Researcher: How does a nanobody fit a surface where arginines, acidic residues and hydrophobic patches lie side by side? That is the problem posed by this site on a nucleotidyltransferase from Actinomycetes.

The target sequence is MSTPPPTGLNPDGTIAREGSITHVPPAFAPLIQALRTHLPHTFGPRLHSAYLYGSIPRGTATPTVSDLDALALLRTPPTHEDHAQATTLMTELNAAFPAIDGGDILLEHTDQLLRPLTAQDGGFFVACLCTPLTGPDLATHLPGYRPTTLLARQTNGDLHRVLPRWHHALDRDRTDTDLTGLARRIGRRLVRTGFTLTMPTWGGWTSDLRLATDLFTHYHPEQADLMHLALRTATHPSPDPAPLHHLLNDLAPWLETTYTATHGRKTTP

The starting nanobody is QLQLVESGGGLVQAGGSMRLSCAASRNIIDFDLGWHRQAPGKQRELVAKIVDAWPEYADSVKGRFTISRDNTKNTVYLQMNSLKVEDTAVYYCAARKEWVPFAYWGQGTQVTVSS

Backbone model:
């Protein structure tokens, strides 16, 4: 069975931006327009640009259920007052627009995204995972991102630090709420890491956990059952610790060793 | 909008103890949590963070401070023992959601350690 052709790229081979204003479900359009108006009013000339991320710009948001996920970039470091203003605005939007069930307006300084050490993490997030909402697009000053070993290393090359933390958490997290949350985080991280292990060879990009799993199992059929367990754990988490023991003892150590050998380890600050 | 509210700060004599609390406005199960501090004229610095149940500490506070979290109360704590004058600072609670490279910040609580 042949691998699916690479997808998720622009014609020039850079990773295509997820989401679009044109994908916003109609129920959310009034909210998006209000946000476009209020952000420049709130932050004035200090606002550089704003973005959506998450389900709304991907077109998968459900009215009355989904959150608003927004990022505003400021020309100077955000202050305590700026965060308070973002909180007030989010409260007002949540009250005015029943299509959302909460949300967040995150703030960051443009200079944080332009630094070389953050380019493969925060820069990638803005350039490829955020949808422009208003203002000049900072992505025009960021690198073109490609499905490379460097990107894989800097996004998911820290499993060696994470795995001991998961073992510790599993030994100590005793409530159903704690175990369910841990399950979802472990499952999502293993699927995403499995994908980025294969990403440079496949030559495309996806954040879809099902496609990520299918691609991984094509390249590593010997781990297919455990990666499907990781996918089910991510999408239907439960407080049952047994799947987590299988993932942490069998899949995760193999993945950490293979990832480090293939891509190296994330540069830490 | 996730809100973080610190409490428990105040004046304490050197060698004393103090416990800071940070109440979150919603479920924190999916967040990495931490405490930062900023002394007058200095930059904000990480004091402690807790990822899932795994704590990490700055060298200057190791053995003296303990971070913990209670996900059922949406609260993170910083137990500070053997306090020194150089621990005087505004202490900020911070949270970061996995896969989002930006943090939420509390308003801060003043800790003053007198000699």
């Amino acid at each position: 069975m042949s691998t699916p052709p690479p997808t998720g790229l622009n014609p020039d081979g850079t990773i295509a931006r997820e989401g679009s204003i044109t994908h916003v479900p109609p129920a959310f359009a009034p909210l998006i327009q209000a946000l476009r108006t209020h952000l420049p009013h709130t932050f004035g000339p200090r606002l550089h640009s704003a973005y959506l991320y998450g389900s709304i710009p991907r077109g998968t948001a459900t009215p009355t259920v989904s959150d608003l996920d927004a990022l505003a970039l400021l020309r100077t470091p955000p202050t305590h007052e700026d965060h308070a203003q973002a909180t007030t605005l989010m409260t007002e939007l949540n009250a005015a627009f029943p299509a959302i069930d909460g949300g967040d307006i995150l703030l960051e300084h443009t200079d944080q995204l332009l630094r070389p050490l953050t380019a493969q993490d925060g820069g990638f997030f803005v350039a490829c995972l955020c949808t422009p909402l208003t203002g000049p697009d900072l992505a025009t000053h960021l690198p073109g991102y490609r499905p490379t070993t460097l990107l894989a290393r800097q996004t998911n090359g820290d499993l060696h630090r994470v795995l001991p933390r998961w073992h510790h958490a599993l030994d100590r997290d005793r409530t159903d709420t704690d175990l369910t949350g841990l399950a979802r985080r472990i499952g999502r991280r293993l699927v995403r890491t499995g994908f980025t292990l294969t990403m440079p060879t496949w030559g495309g990009w996806t954040s879809d956990l099902r496609l990520a799993t299918d691609l991984f199992t094509h390249y590593h059929p010997e781990q297919a059952d455990l990666m499907h367990l990781a996918l089910r754990t991510a999408t239907h988490p439960s407080p049952d610790p047994a799947p987590l023991h299988h993932l942490l003892n069998d899949l995760a150590p193999w993945l950490e060793t293979t990832y480090t050998a293939t891509h190296g380890r994330k540069t830490t600050p | 909008q996730l809100q973080l509210v610190e409490s428990g700060g105040g004046l304490v004599q050197a060698g004393g103890s103090m416990r800071l609390s940070c109440a979150a406005s919603r479920n924190i199960i999916d967040f990495d949590l931490g405490w930062h501090r900023q002394a007058p004229g200095k930059q904000r610095e990480l004091v402690a963070k807790i990822v899932d149940a795994w704590p990490e500490y700055a060298d200057s506070v190791k053995g003296r401070f303990t971070i913990s979290r209670d996900n059922t109360k949406n609260t993170v704590y910083l137990q500070m023992n053997s306090l020194k004058v150089e621990d005087t600072a505004v202490y900020y609670c911070a949270a970061r959601k996995e896969w989002v490279p930006f943090a939420y910040w509390g308003q801060g609580t003043q800790v003053t350690v007198s000699s």

Modeller: Structures and binding effects here are all predictions, with no assay behind them. Numbering runs sequentially along each chain, following no antibody scheme.

Researcher: The first round puts aspartate in place of Trp54, a CDR2 residue resting against the target's Pro164, Arg165 and His168. What happens?

Modeller: The variant is less likely to bind, by the model, so tryptophan stays. Aspartate forms a salt bridge with Arg165, which apparently cannot replace the ring's broad contact.

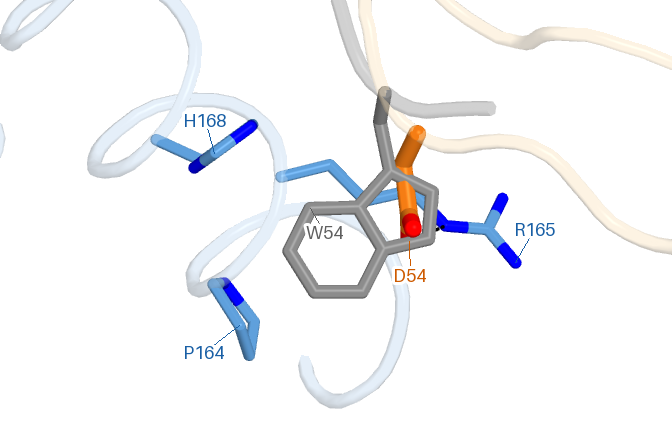
Aspartate (orange) in place of Trp54 (gray), with target Pro164, Arg165 and His168 (blue). Dashes in these pictures mark polar contacts in a single prediction; the text goes by what most predictions agree on, which may be fewer bonds.

Researcher: And asparagine in place of Glu98, in CDR3, which grazes target Arg185 and Arg189?

Modeller: That is inferior by the score and is dropped. The binder shifts, losing salt bridges from its Asp30 and Asp52 to target Arg184 and Arg185. Others form but seem not to compensate.

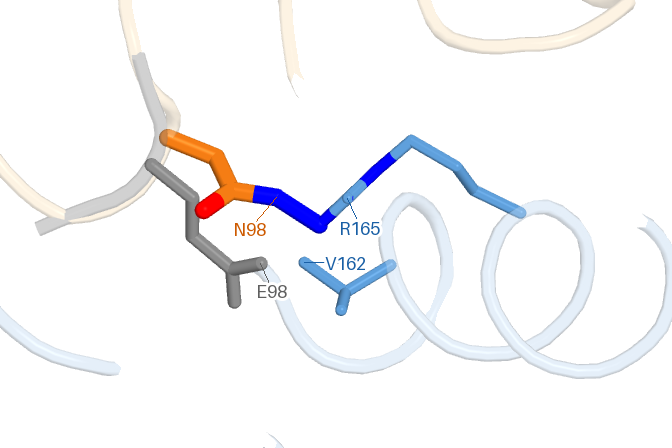
Asparagine in place of Glu98, with the old binder overlaid on the new pose, near target Val162 and Arg165.

Researcher: Next come valine in place of Ile29 and arginine in place of Tyr104. In CDR1, Ile29 contacts target Thr177, Asp178 and Arg185; in CDR3, Tyr104 hydrogen-bonds to target Asp104 and touches Leu106.

Modeller: Superior by the score, this becomes the best design so far. Valine makes only faint contact, while arginine keeps Leu106 and forms a salt bridge with Asp104. That charge pairing may explain the gain, though neither edit is tested alone.

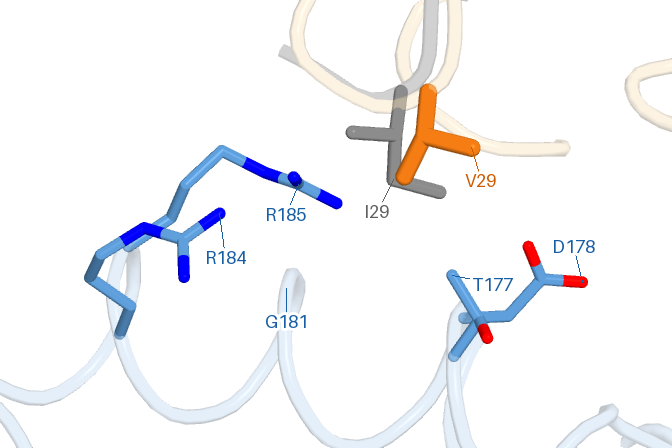
Valine in place of Ile29, with target Thr177, Asp178 and Arg185.

Researcher: What about leucine in place of Asp52, the CDR2 residue salt-bridged to target Arg185?

Modeller: By the model it is more likely to bind, and it carries forward. Leucine nestles against target Ala169, Leu182 and Arg185, while binder Asp32 picks up a bridge to that arginine. This spot probably suits a hydrophobic side chain, with the charge met nearby.

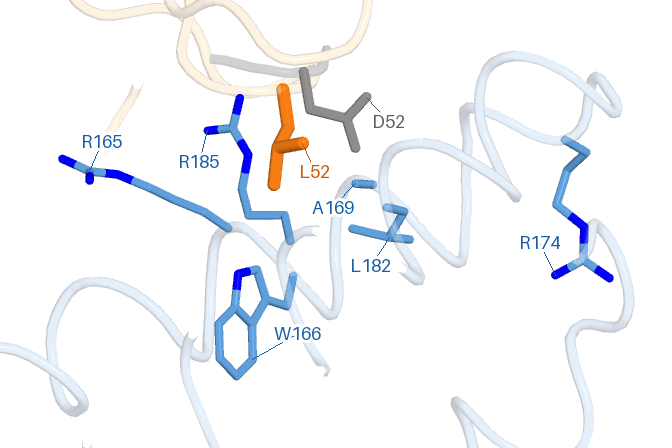
Leucine in place of Asp52, with target Ala169, Leu182 and Arg185.

Researcher: Suppose we put isoleucine in place of Leu52 at that patch, plus valine in place of Phe31, which brushes target Arg185 from CDR1?

Modeller: The score is about level, and neither is kept. Isoleucine loses Ala169 but holds Leu182 and Arg185, which may suffice. Valine remains peripheral.

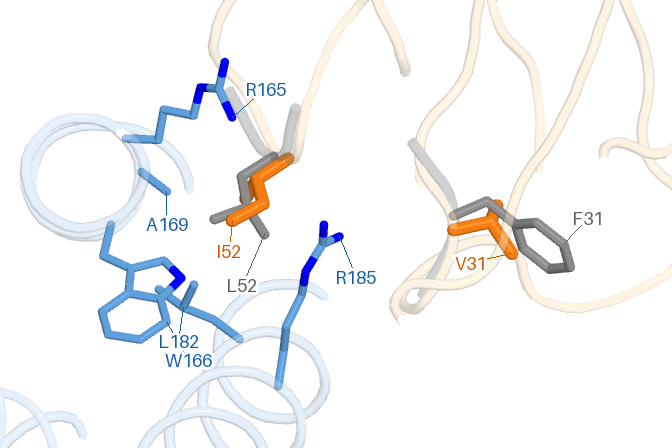
Isoleucine in place of Leu52 and valine in place of Phe31, with target Ala169, Leu182 and Arg185.

Researcher: In CDR3, Pro101 lies against target Gly122 and Phe125. What does serine in place of Pro101 do?

Modeller: It makes the design less likely to bind, by the model, so proline remains. Serine finds no stable partner, and binder Val100 loses target Tyr53. Proline probably supplies both nonpolar contact and loop shape.

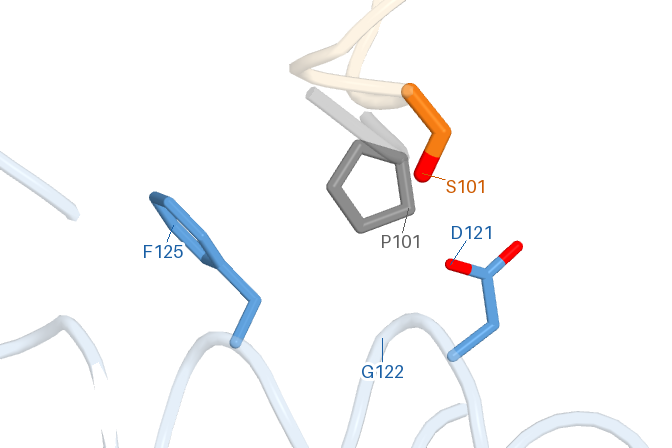
Serine in place of Pro101, with target Gly122 and Phe125.

Researcher: And serine in place of Phe31, with its glancing contact to target Arg185?

Modeller: The score hardly moves, and phenylalanine stays. Serine also just skims Arg185, suggesting that the ring adds little to the interface.

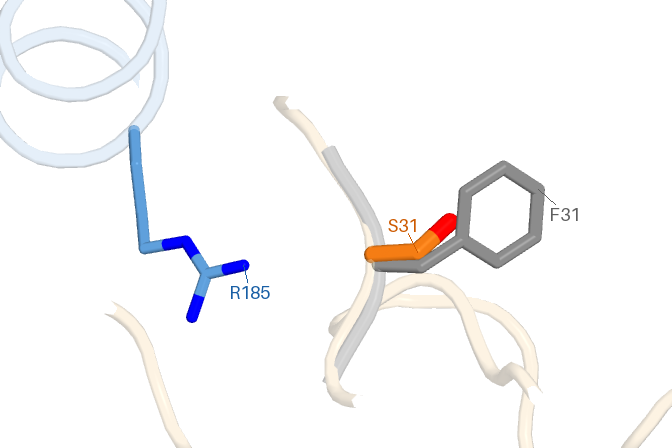
Serine in place of Phe31, with target Arg185.

Researcher: Binder Val29 now leans on target Thr177 and Gly181. How does alanine in place of Val29 fare?

Modeller: It is about as likely to bind, by the model, and is not adopted. Alanine only grazes target Asp178, so valine's contacts appear dispensable.

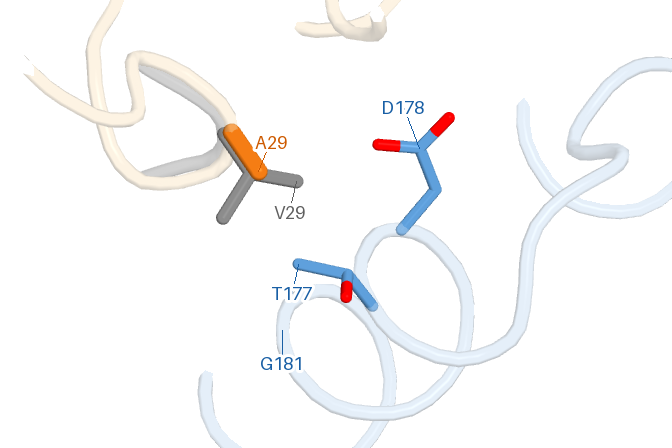
Alanine in place of Val29, with target Thr177, Asp178 and Gly181.

Researcher: What about histidine in place of Pro101, against target Gly122 and Phe125?

Modeller: By the score it is inferior, so proline is retained. Histidine keeps both contacts and adds a hydrogen bond to target Asp121, so contacts alone don't explain the result. Proline's backbone constraint may be what matters.

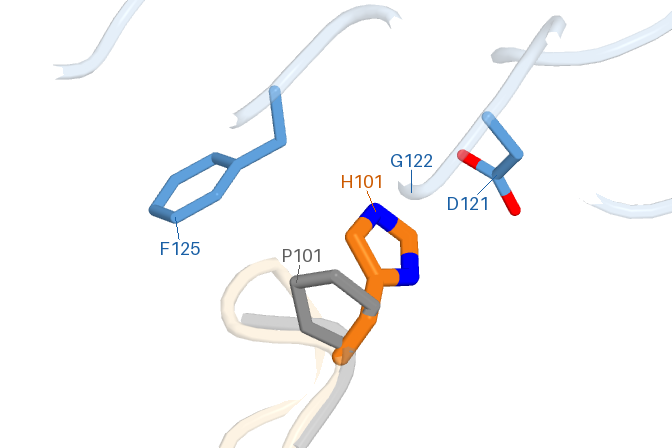
Histidine in place of Pro101, with target Asp121, Gly122 and Phe125.

Researcher: In CDR2, Ala53 scarcely reaches target His168 and Arg172. What follows from proline in place of Ala53?

Modeller: The design is far less likely to bind, by the model, and is set aside. Proline only brushes target Ala169, binder Leu52 loses that residue, and CDR1 loses contacts with target Thr177 and Arg185. The rigid ring may distort this loop.

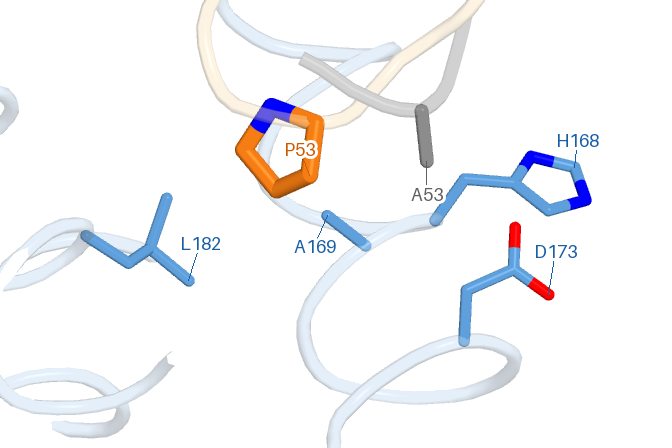
Proline in place of Ala53, with target His168 and Ala169.

Researcher: And threonine in place of Ala53, at that same loose contact?

Modeller: This is superior by the score and becomes the best design so far. Threonine hydrogen-bonds to target His168 and the Ala169 backbone, and fits against Ala169 and Arg172. Its hydroxyl plausibly anchors the loop to this helix. Binder Glu98 also gains a bridge to target Arg185.

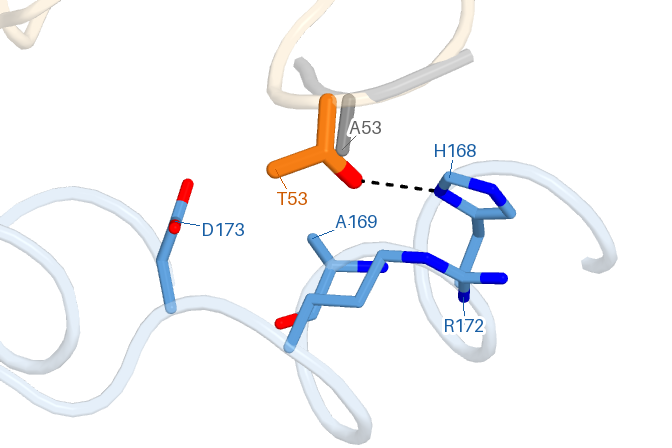
Threonine in place of Ala53, with target His168, Ala169 and Arg172.

Researcher: The next round has threonine in place of Trp99, whose ring in CDR3 covers target Asn156, Arg189 and Arg192.

Modeller: The two are roughly tied by the score, so tryptophan stays. Threonine gives up those contacts, but binder Val100 gains one with target Phe125, perhaps offsetting the loss.

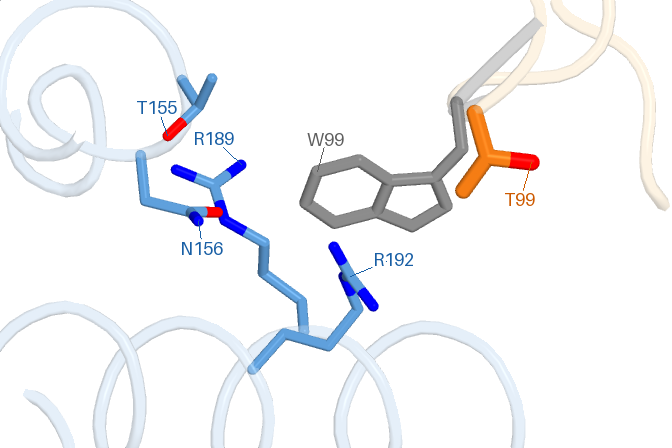
Threonine in place of Trp99, with target Asn156, Arg189 and Arg192.

Researcher: What of isoleucine in place of Thr53, which hydrogen-bonds to target His168 and Ala169?

Modeller: Binding is less likely, by the model, and threonine is kept. Isoleucine touches His168, Ala169 and Arg172 but makes neither hydrogen bond, which supports a role for the hydroxyl.

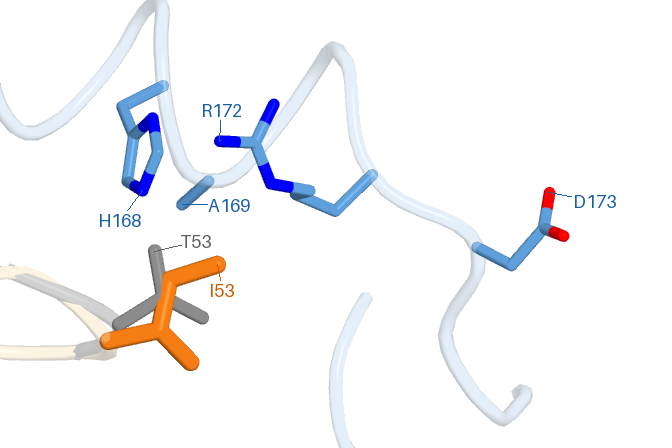
Isoleucine in place of Thr53, with target His168, Ala169 and Arg172.

Researcher: Now take isoleucine in place of Leu52 with methionine in place of Phe102. Leu52 meets target Trp166, Ala169, Leu182 and Arg185; Phe102, in CDR3, sits among target Leu71, Leu106, Glu108, Leu113 and Phe125.

Modeller: The pair is inferior by the score and is discarded. Methionine keeps the same neighbours, while isoleucine loses Trp166 and Ala169. Since isoleucine is tolerated in the earlier pairing, losing the aromatic ring may be the cost, but neither edit is isolated.

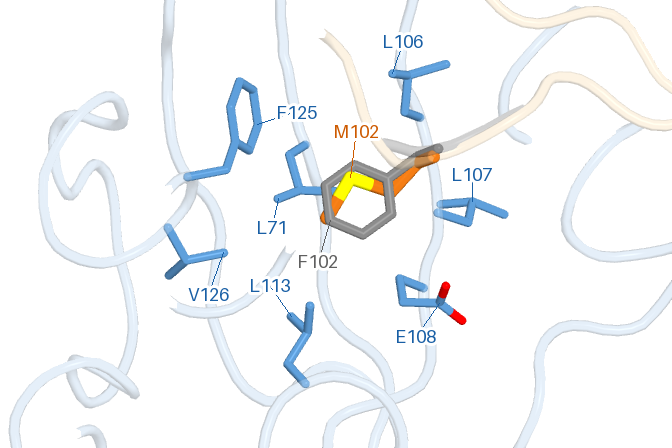
Methionine in place of Phe102, with target Leu71, Leu106, Leu113 and Phe125.

Researcher: And glutamate in place of Asp32 with leucine in place of Glu98? Both existing acids form salt bridges with target Arg185, and Glu98 also pairs with Arg189.

Modeller: That design is far inferior by the score, so neither edit stays. Glu32 hardly reaches Arg185, and leucine touches it without offering a charge. Losing the bridges is the likely cause, though each edit's share is unknown.

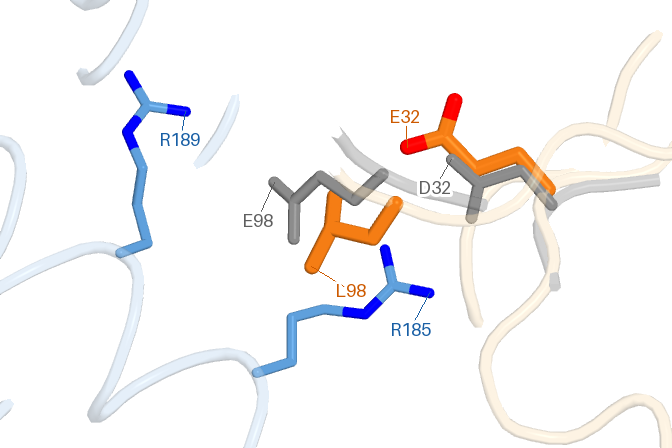
Leucine in place of Glu98 and glutamate in place of Asp32, with target Arg185 and Arg189.

Researcher: Which design is best overall?

Modeller: The one carrying Val29, Leu52, Thr53 and Arg104. By the model it is far more likely to bind than the start, and its interface is confidently predicted.

Its sequence is QLQLVESGGGLVQAGGSMRLSCAASRNIVDFDLGWHRQAPGKQRELVAKIVLTWPEYADSVKGRFTISRDNTKNTVYLQMNSLKVEDTAVYYCAARKEWVPFARWGQGTQVTVSS

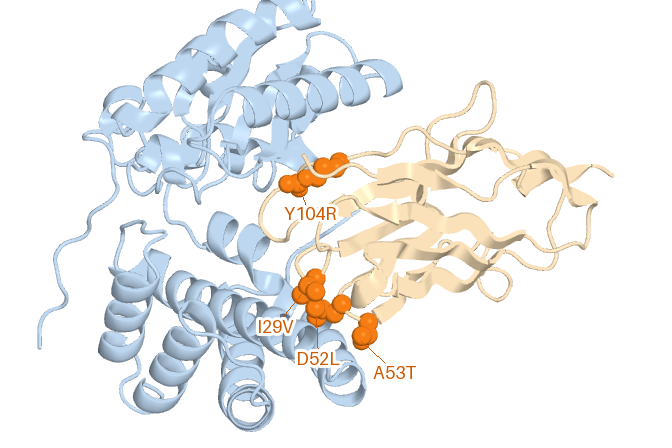
The final complex, with the target pale blue, the binder pale orange and side chains differing from the start as orange spheres.

Researcher: So what does this target want from a binder?

Modeller: In CDR2, the predictions favor hydrophobic Leu52 against target Ala169 and Leu182, hydrogen-bonding Thr53 beside target His168, and the broad ring of Trp54. In CDR3, they favor rigid Pro101 and probably aromatic Phe102 around target Phe125. Paired edits suggest matching charges too: binder Arg104 opposite target Asp104, and binder Asp32 and Glu98 opposite target Arg185.

Binder positions 29, 31 and 99 tolerate the smaller residues tried. The predictions argue against aspartate at 52 or 54, proline or isoleucine at 53, replacing Pro101, and removing the acid at 98.